Interviewer: The target is ribosomal-protein-alanine acetyltransferase from Ahrensiaceae: MLGLRGKRREPVVLDAEPADHGPIATLHASAFTRGWGAVEIARLSGQENVSLLVARRVGEKSTPPLGFNIIRQTAFDAEILSIAVDPKSRKSGIGGLLMREAIRRLQHDRVGELFLEVDAANEAAVALYRKLGFKEVGKREGYYDGGKGHALVMRLDLARK

The starting minibinder is: MTKEEVKEAFYNLDYELLRELAHELRLRPDEEVRQAALEVAEEASGEAAYNARSILEYFRYRH

Predicted starting complex, target first:
Amino acid sequence: MLGLRGKRREPVVLDAEPADHGPIATLHASAFTRGWGAVEIARLSGQENVSLLVARRVGEKSTPPLGFNIIRQTAFDAEILSIAVDPKSRKSGIGGLLMREAIRRLQHDRVGELFLEVDAANEAAVALYRKLGFKEVGKREGYYDGGKGHALVMRLDLARK
Amino acid sequence: MTKEEVKEAFYNLDYELLRELAHELRLRPDEEVRQAALEVAEEASGEAAYNARSILEYFRYRH
Repeated sequence: MLGLRGKRREPVVLDAEPADHGPIATLHASAFTRGWGAVEIARLSGQENVSLLVARRVGEKSTPPLGFNIIRQTAFDAEILSIAVDPKSRKSGIGGLLMREAIRRLQHDRVGELFLEVDAANEAAVALYRKLGFKEVGKREGYYDGGKGHALVMRLDLARK
Repeated sequence: MTKEEVKEAFYNLDYELLRELAHELRLRPDEEVRQAALEVAEEASGEAAYNARSILEYFRYRH
């Protein structure tokens, strides 16, 4: 019975600590063609209008985060600047967890709209965002695959239900 | 919109128009809007300057 209960704790989403900036930079570099370094991550995290979130299992502070989400708020809306999940944690609901917490915080702040850009070829991410209520509102050419792919621009209406 | 019309929206605190401009900037860049925001951020103070600096954020981290 012990093995069935295991030590696997449910993941939670938290504000990143300075110690997370290196691991986040590593994950970013593995997920995107142009990786942001730890200095850039720290700089973004220091801006008043940027939230840097991590997913982590309770009691596992000494391990790298399962994923991250970087959200920028403006006077008019918000944008996901970057989101990634550790490949070993893919299909474990971490992306959804990160997005739901971001949405909750933005709704608390009375932000009306959330935007993101996603590689059109990333079918899993597109499916997640559609399930969360995002709708495609545009495309940007030359963003991915060395300029040959395109990004979808997606929008979520955060207005009161 | 011309640069001058956009500047007027900043100075008049026309939030409805500014929100529509922001929405369009999520879809495509607009140099008239960028230049207007640069000028207002330099020239104004208070809410007009704050909104102009916020619009300039739409041109940063354009990956």

Designer: Every structure and outcome here comes from prediction rather than measurement, so any effect on binding is at best an informed guess.

Interviewer: The first candidate is L18R+A22D+S54Q. In the binder's second helix, L18 and A22 lie against target F76. In its fourth, S54 touches target A75 and hydrogen-bonds to its backbone. What happens?

Designer: It ranks far lower than the start, with no reliable placement on the target. Charges beside a phenyl ring and a longer side chain at 54 could each hurt, but their effects cannot be separated here.

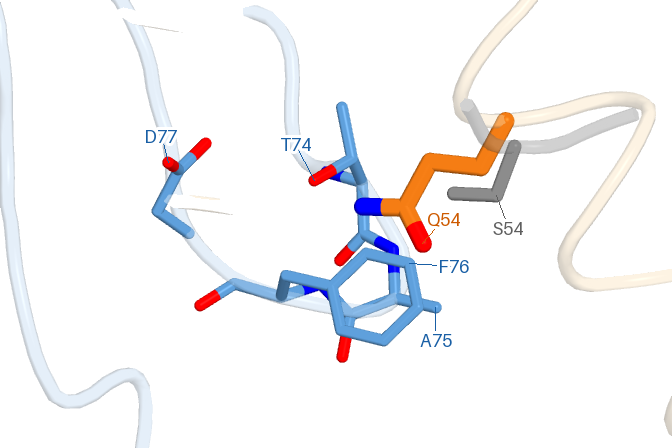
S54Q overlaid on the earlier pose near target A75 and F76, with the old side chain gray, the new one orange and target residues blue. Only one of the repeated predictions is pictured each time, with dashes for its possible hydrogen bonds; a bond that most other predictions lack is treated as absent in the text.

Interviewer: Still from the start, what about L18E+N51Y+R62E? Binder L18 and N51 touch target F76, while R62, in the terminal loop, sits near the similarly charged target R140.

Designer: This ranks lower. Binder E18 still meets target F76, Y51 covers target A75 and F76, and E62 only grazes target R140. Binder L27 also trades target V137 for G138. The contacts offer no clear explanation, though glutamate may be a poorer partner than leucine for an aromatic ring.

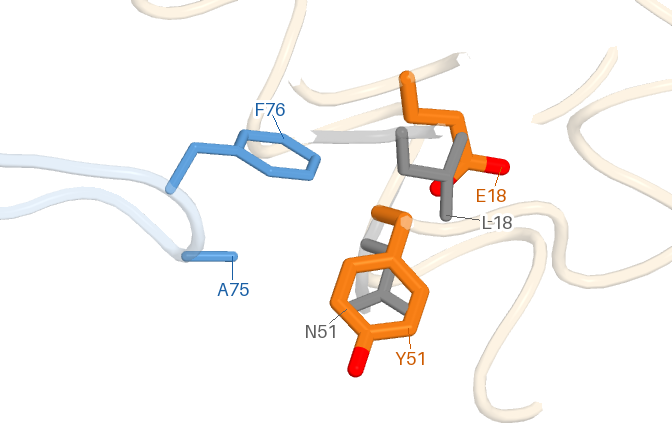
N51Y and L18E beside target A75 and F76.

Interviewer: And S54Y alone, replacing the serine that bonds to the backbone of target A75?

Designer: The ranking falls far lower, and no dependable pose emerges. Serine's hydroxyl reaches that backbone from very close range, so a tyrosine ring probably has too little room.

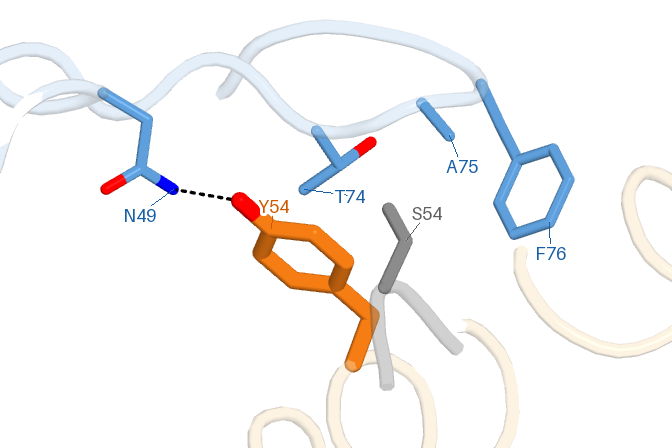
S54Y near target N49, T74, A75 and F76.

Interviewer: Next is L25Q+S54V+Y61F. Binder L25 has no consistent partner, S54 bonds to target A75, and loop residue Y61 rests against target E40 and L44, hydrogen-bonding to E40.

Designer: It ranks far lower, and the binder shifts position. Its V54 meets target T74 and F76, while Q25 and F61 merely brush target R140 and Y143, respectively. Binder E57 loses its backbone bond to target R72. Removing the hydroxyls at 54 and 61 may loosen the anchoring that sets the pose.

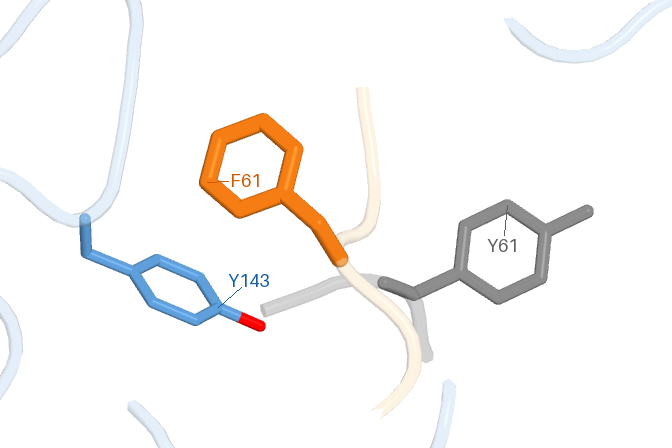
Y61F near target Y143, with the old binder overlaid on the new pose.

Interviewer: What does R62I do? That binder arginine sits near target R140.

Designer: It ranks higher and becomes the current lead. Binder I62 settles against target W36 and L44. New hydrogen bonds link binder H23 to target E113, binder E57 to target N49, and binder H63 to target W36 through backbone. The likely benefit is exchanging charge repulsion for contact with a hydrophobic patch.

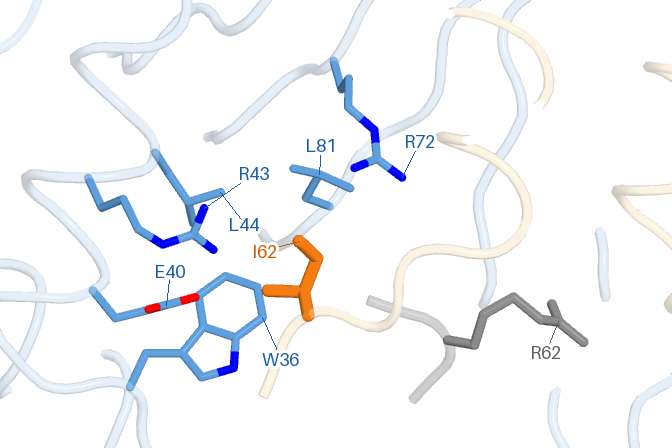
R62I near target W36 and L44, with the old binder overlaid on the new pose.

Interviewer: On that lead, consider R19N+R26I+L27N, all in the second helix. Binder R19 forms a salt bridge with target E113. Binder R26 bridges to target D77 and E79 and lies against F115, and binder L27 touches target V137 and V153.

Designer: That candidate ranks far lower and cannot be placed with confidence. Isoleucine offers the target's acids no polar partner, and asparagine is a poor match for valines. Either mismatch could matter, as could shortening residue 19.

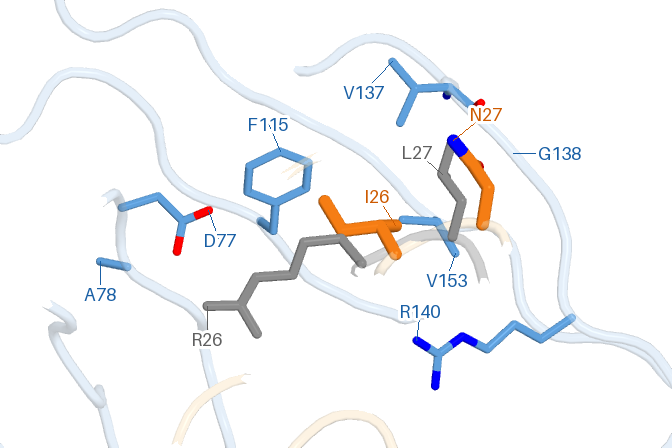
R26I and L27N overlaid on the earlier pose near target D77, F115, V137 and V153.

Interviewer: How about L25Y+L27M+Y61H? In the current lead, binder L25 has a backbone hydrogen bond with target R140, L27 touches target V137 and V153, and Y61 bonds to target R34.

Designer: Far lower is where it ranks. Binder Y25 has no lasting contact, and M27 keeps only target V137. Binder H61 lies against target W36 and L44 and bonds to target E40 and R43, but binder I62 loses target W36, and binder Y58 loses its bond to target T74. The new contacts seem to come at the expense of more useful ones.

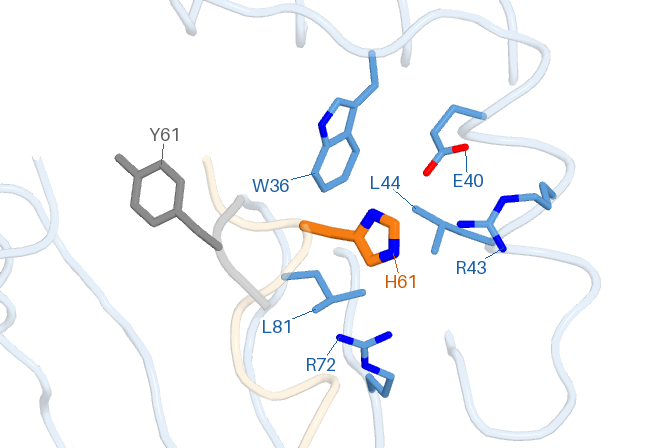
Y61H near target W36, E40, R43 and L44, with the old binder overlaid on the new pose.

Interviewer: Take R26E by itself, changing the arginine paired with target D77 and E79.

Designer: It ranks far lower, without a trustworthy pose. A carboxylate here would face the target's own carboxylates, so repulsion is the likely cause. This does not establish that the position needs a positive charge.

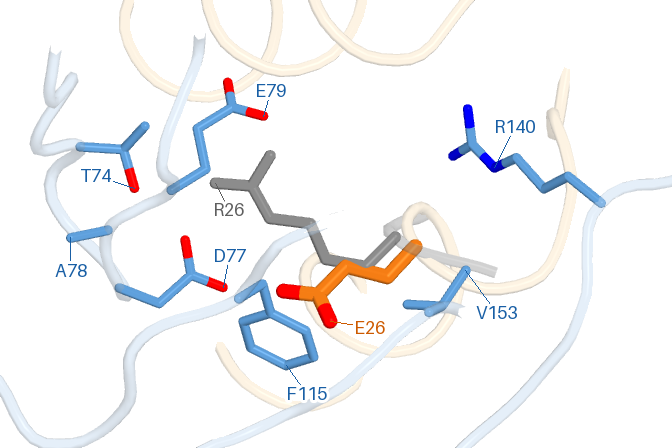
R26E overlaid on the earlier pose near target D77, E79 and F115.

Interviewer: Now L27F+I55L+E57D. Binder L27 touches target V137 and V153, and I55 touches target F76. Binder E57 bonds to target N49 and holds target R72 through packing, a salt bridge and a backbone hydrogen bond.

Designer: The combination ranks far lower. Binder F27 keeps the valines and adds target G138, and L55 stays on target F76. Binder D57 retains the hydrogen bonds but loses the salt bridge, presumably because it is shorter. Binder I62 also leaves target W36 and L44, so small changes may be disturbing the wider fit.

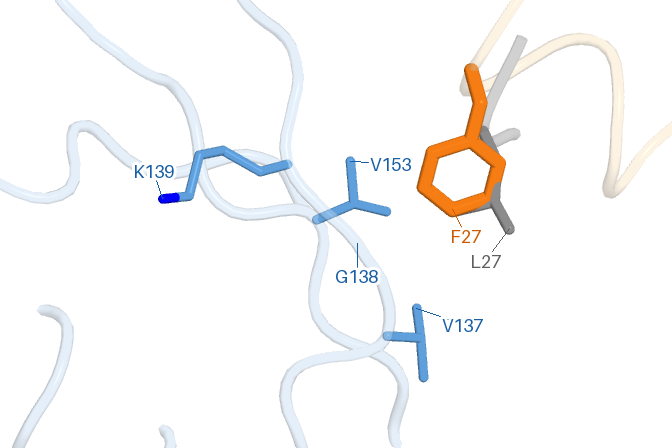
L27F beside target V137, G138 and V153.

Interviewer: What of R26Y+L27D+Y58N? Binder R26 pairs with target D77 and E79, L27 meets the target's valines, and Y58, in the fourth helix, both packs against and hydrogen-bonds to target T74 and D77.

Designer: It ranks far lower, and the prediction finds no convincing arrangement. Aspartate puts charge against a hydrophobic surface, asparagine lacks tyrosine's reach, and a large ring at 26 may crowd its site. No single substitution can be blamed.

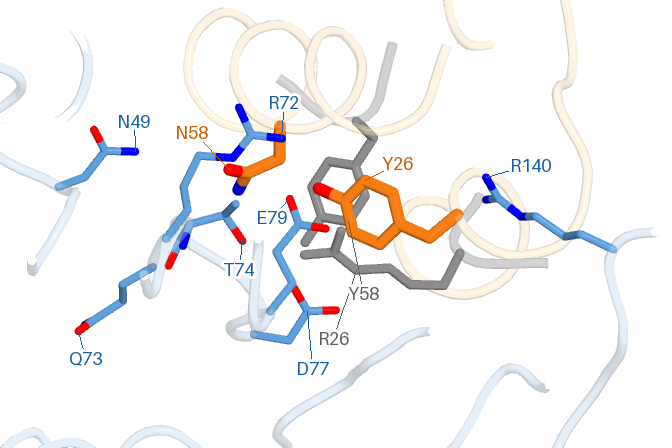
R26Y and Y58N overlaid on the earlier pose near target T74, D77 and E79.

Interviewer: Then R26H+L27I+I55M. Binder R26 has its salt bridges to target D77 and E79, L27 sits on target V137 and V153, and I55 on target F76.

Designer: This one ranks higher and takes over as the current lead, keeping I62. Binder H26 hydrogen-bonds to target D77, packs against D77, E79 and F115, and preserves a backbone bond with R140. Binder I27 covers target V137, G138 and V153 and adds its own backbone bond with R140, while M55 stays on target F76. Some contacts go, including binder I62 with target L44. A snugger fit may outweigh the lost salt bridges, but the credit belongs to the substitutions as a group.

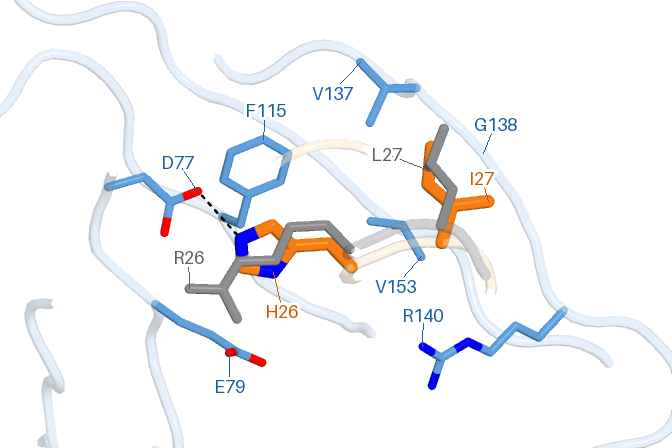
R26H and L27I near target D77, E79, F115, V137 and V153.

Interviewer: From there, how does E47K+S54Q+E57Q fare? All lie in the fourth helix. Binder E47 has no regular partner, S54 bonds to the backbone of target A75, and E57 forms a salt bridge with target R72.

Designer: It ranks far lower, with the pose left uncertain. Glutamine at 57 cannot make the salt bridge, and glutamine at 54 probably crowds the target backbone, as the single tyrosine substitution there suggests. The role of K47 is unclear.

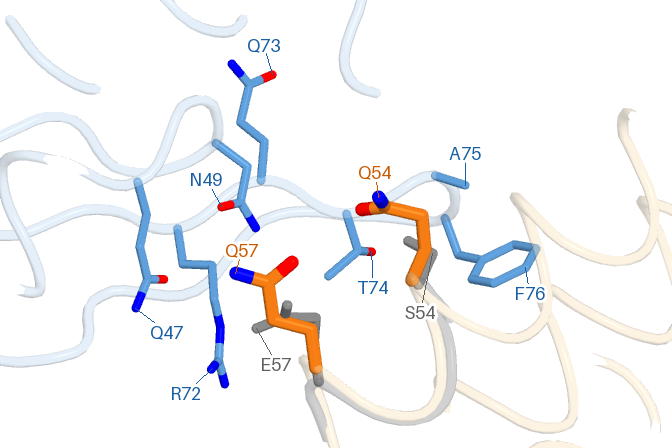
S54Q and E57Q overlaid on the earlier pose near target R72, T74 and A75.

Interviewer: And Y58D alone? The tyrosine lies against target T74 and D77 and bonds to both.

Designer: The candidate lands far lower in the ranking. Binder D58 loses those interactions and brings negative charge close to target D77 and E79. Binder I27 also slips off target G138 and V153. Lost packing and repulsion probably act together.

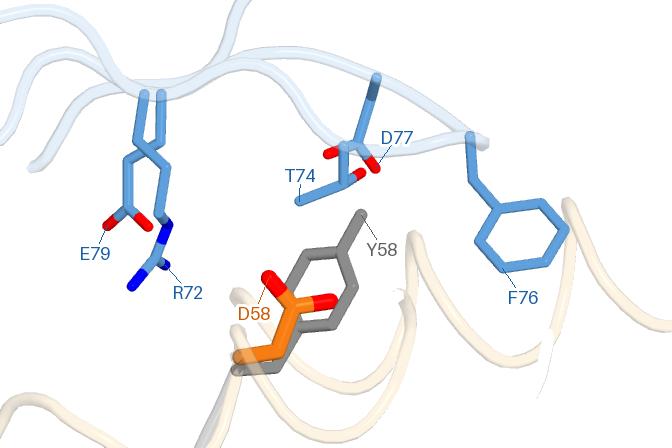
Y58D near target T74, D77 and E79.

Interviewer: What about L18D, at the leucine touching target F76?

Designer: It ranks far lower and yields no credible pose. Aspartate has little nonpolar surface to offer the ring, and target D77 is nearby. The earlier glutamate did keep touching target F76, perhaps thanks to its extra length, although that candidate had other differences and also ranked lower.

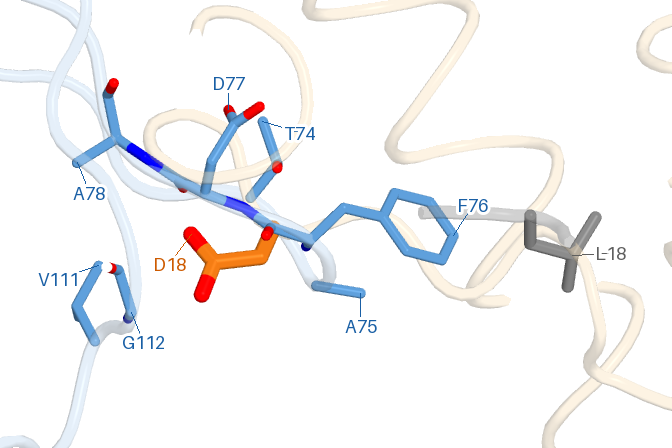
L18D overlaid on the earlier pose near target F76 and D77.

Interviewer: Next, H23A. This binder histidine contacts target D77, E113 and F115, with a hydrogen bond to E113.

Designer: The ranking is essentially unchanged, so the current lead keeps H23. Alanine only skims those target residues and makes no such bond. The histidine apparently adds little net predicted affinity, perhaps because water can satisfy the same polar groups.

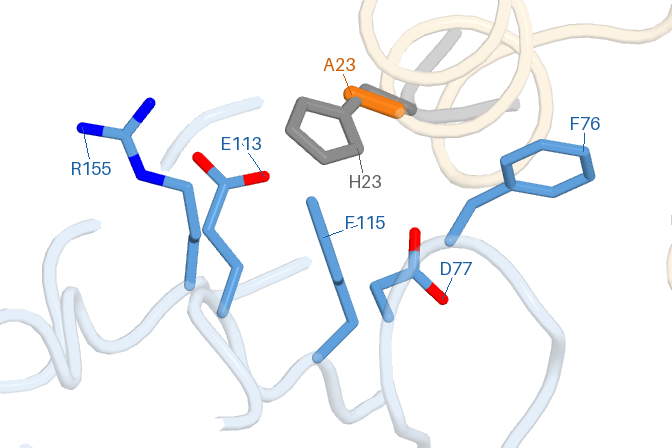
H23A near target D77, E113 and F115.

Interviewer: How does E57G do? The glutamate touches target R72 and T74, with both a salt bridge and a backbone hydrogen bond to R72.

Designer: It ranks lower. Only the backbone bond survives, which suggests that the side chain's charge and packing contribute. Glycine may also make the helix less stable.

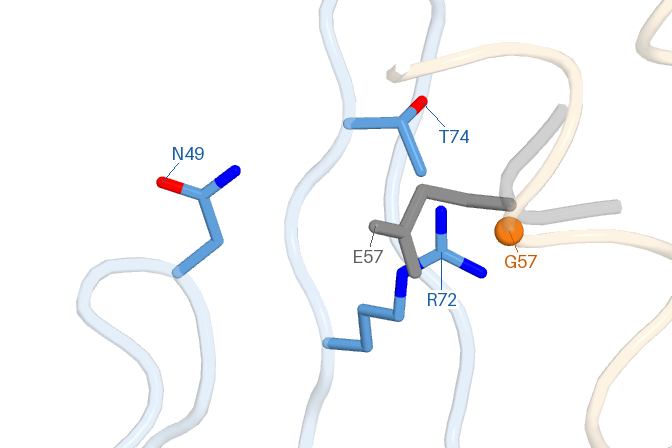
E57G near target N49, R72 and T74.

Interviewer: And I27Y? The isoleucine covers target V137, G138 and V153 and has a backbone bond with R140.

Designer: Tyrosine ranks lower. It keeps the packing partners but loses the bond to target R140. The larger ring may hold the binder's backbone slightly farther away, so touching the same residues need not mean fitting as well.

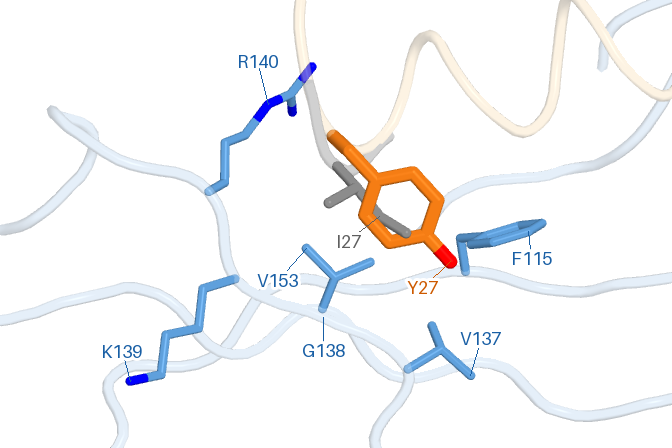
I27Y near target V137, G138, R140 and V153.

Interviewer: Which design is best overall?

Designer: The current lead, carrying R26H+L27I+I55M+R62I, ranks far higher than the start and has a confidently predicted interface. Its sequence is: MTKEEVKEAFYNLDYELLRELAHELHIRPDEEVRQAALEVAEEASGEAAYNARSMLEYFRYIH

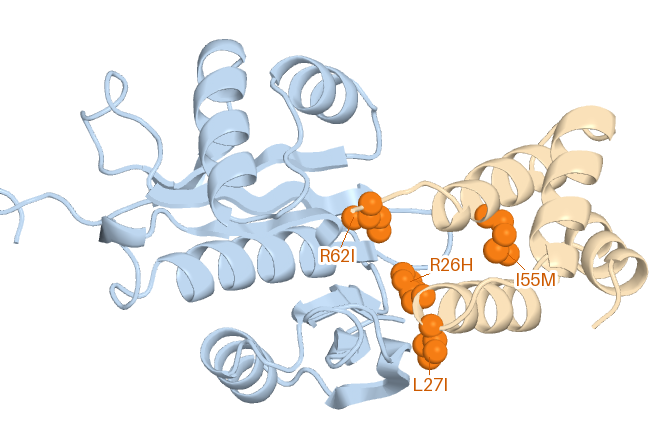
The final complex, with the target pale blue, the binder pale orange and side chains that differ from the start as orange spheres.

Interviewer: What does this target want from a binder?

Designer: The predictions favor a mostly nonpolar cradle for target F76, supplied by binder L18, A22 and M55 alongside N51. They favor a small serine at binder 54 to bond with the backbone of target A75, glutamate at 57 for target R72, and tyrosine at 58 for target T74 and D77. Binder 26 suits a hydrogen-bond donor, histidine or arginine, facing target D77 and E79. Binder 27 suits a branched aliphatic side chain against target V137 and V153, and 62 a hydrophobic one against target W36. Binder 23 tolerates alanine.

The predictions argue against acidic side chains at binder 18, 26 and 58, bulk at 54, an aromatic ring at 27, and stripping away the side chain at 57.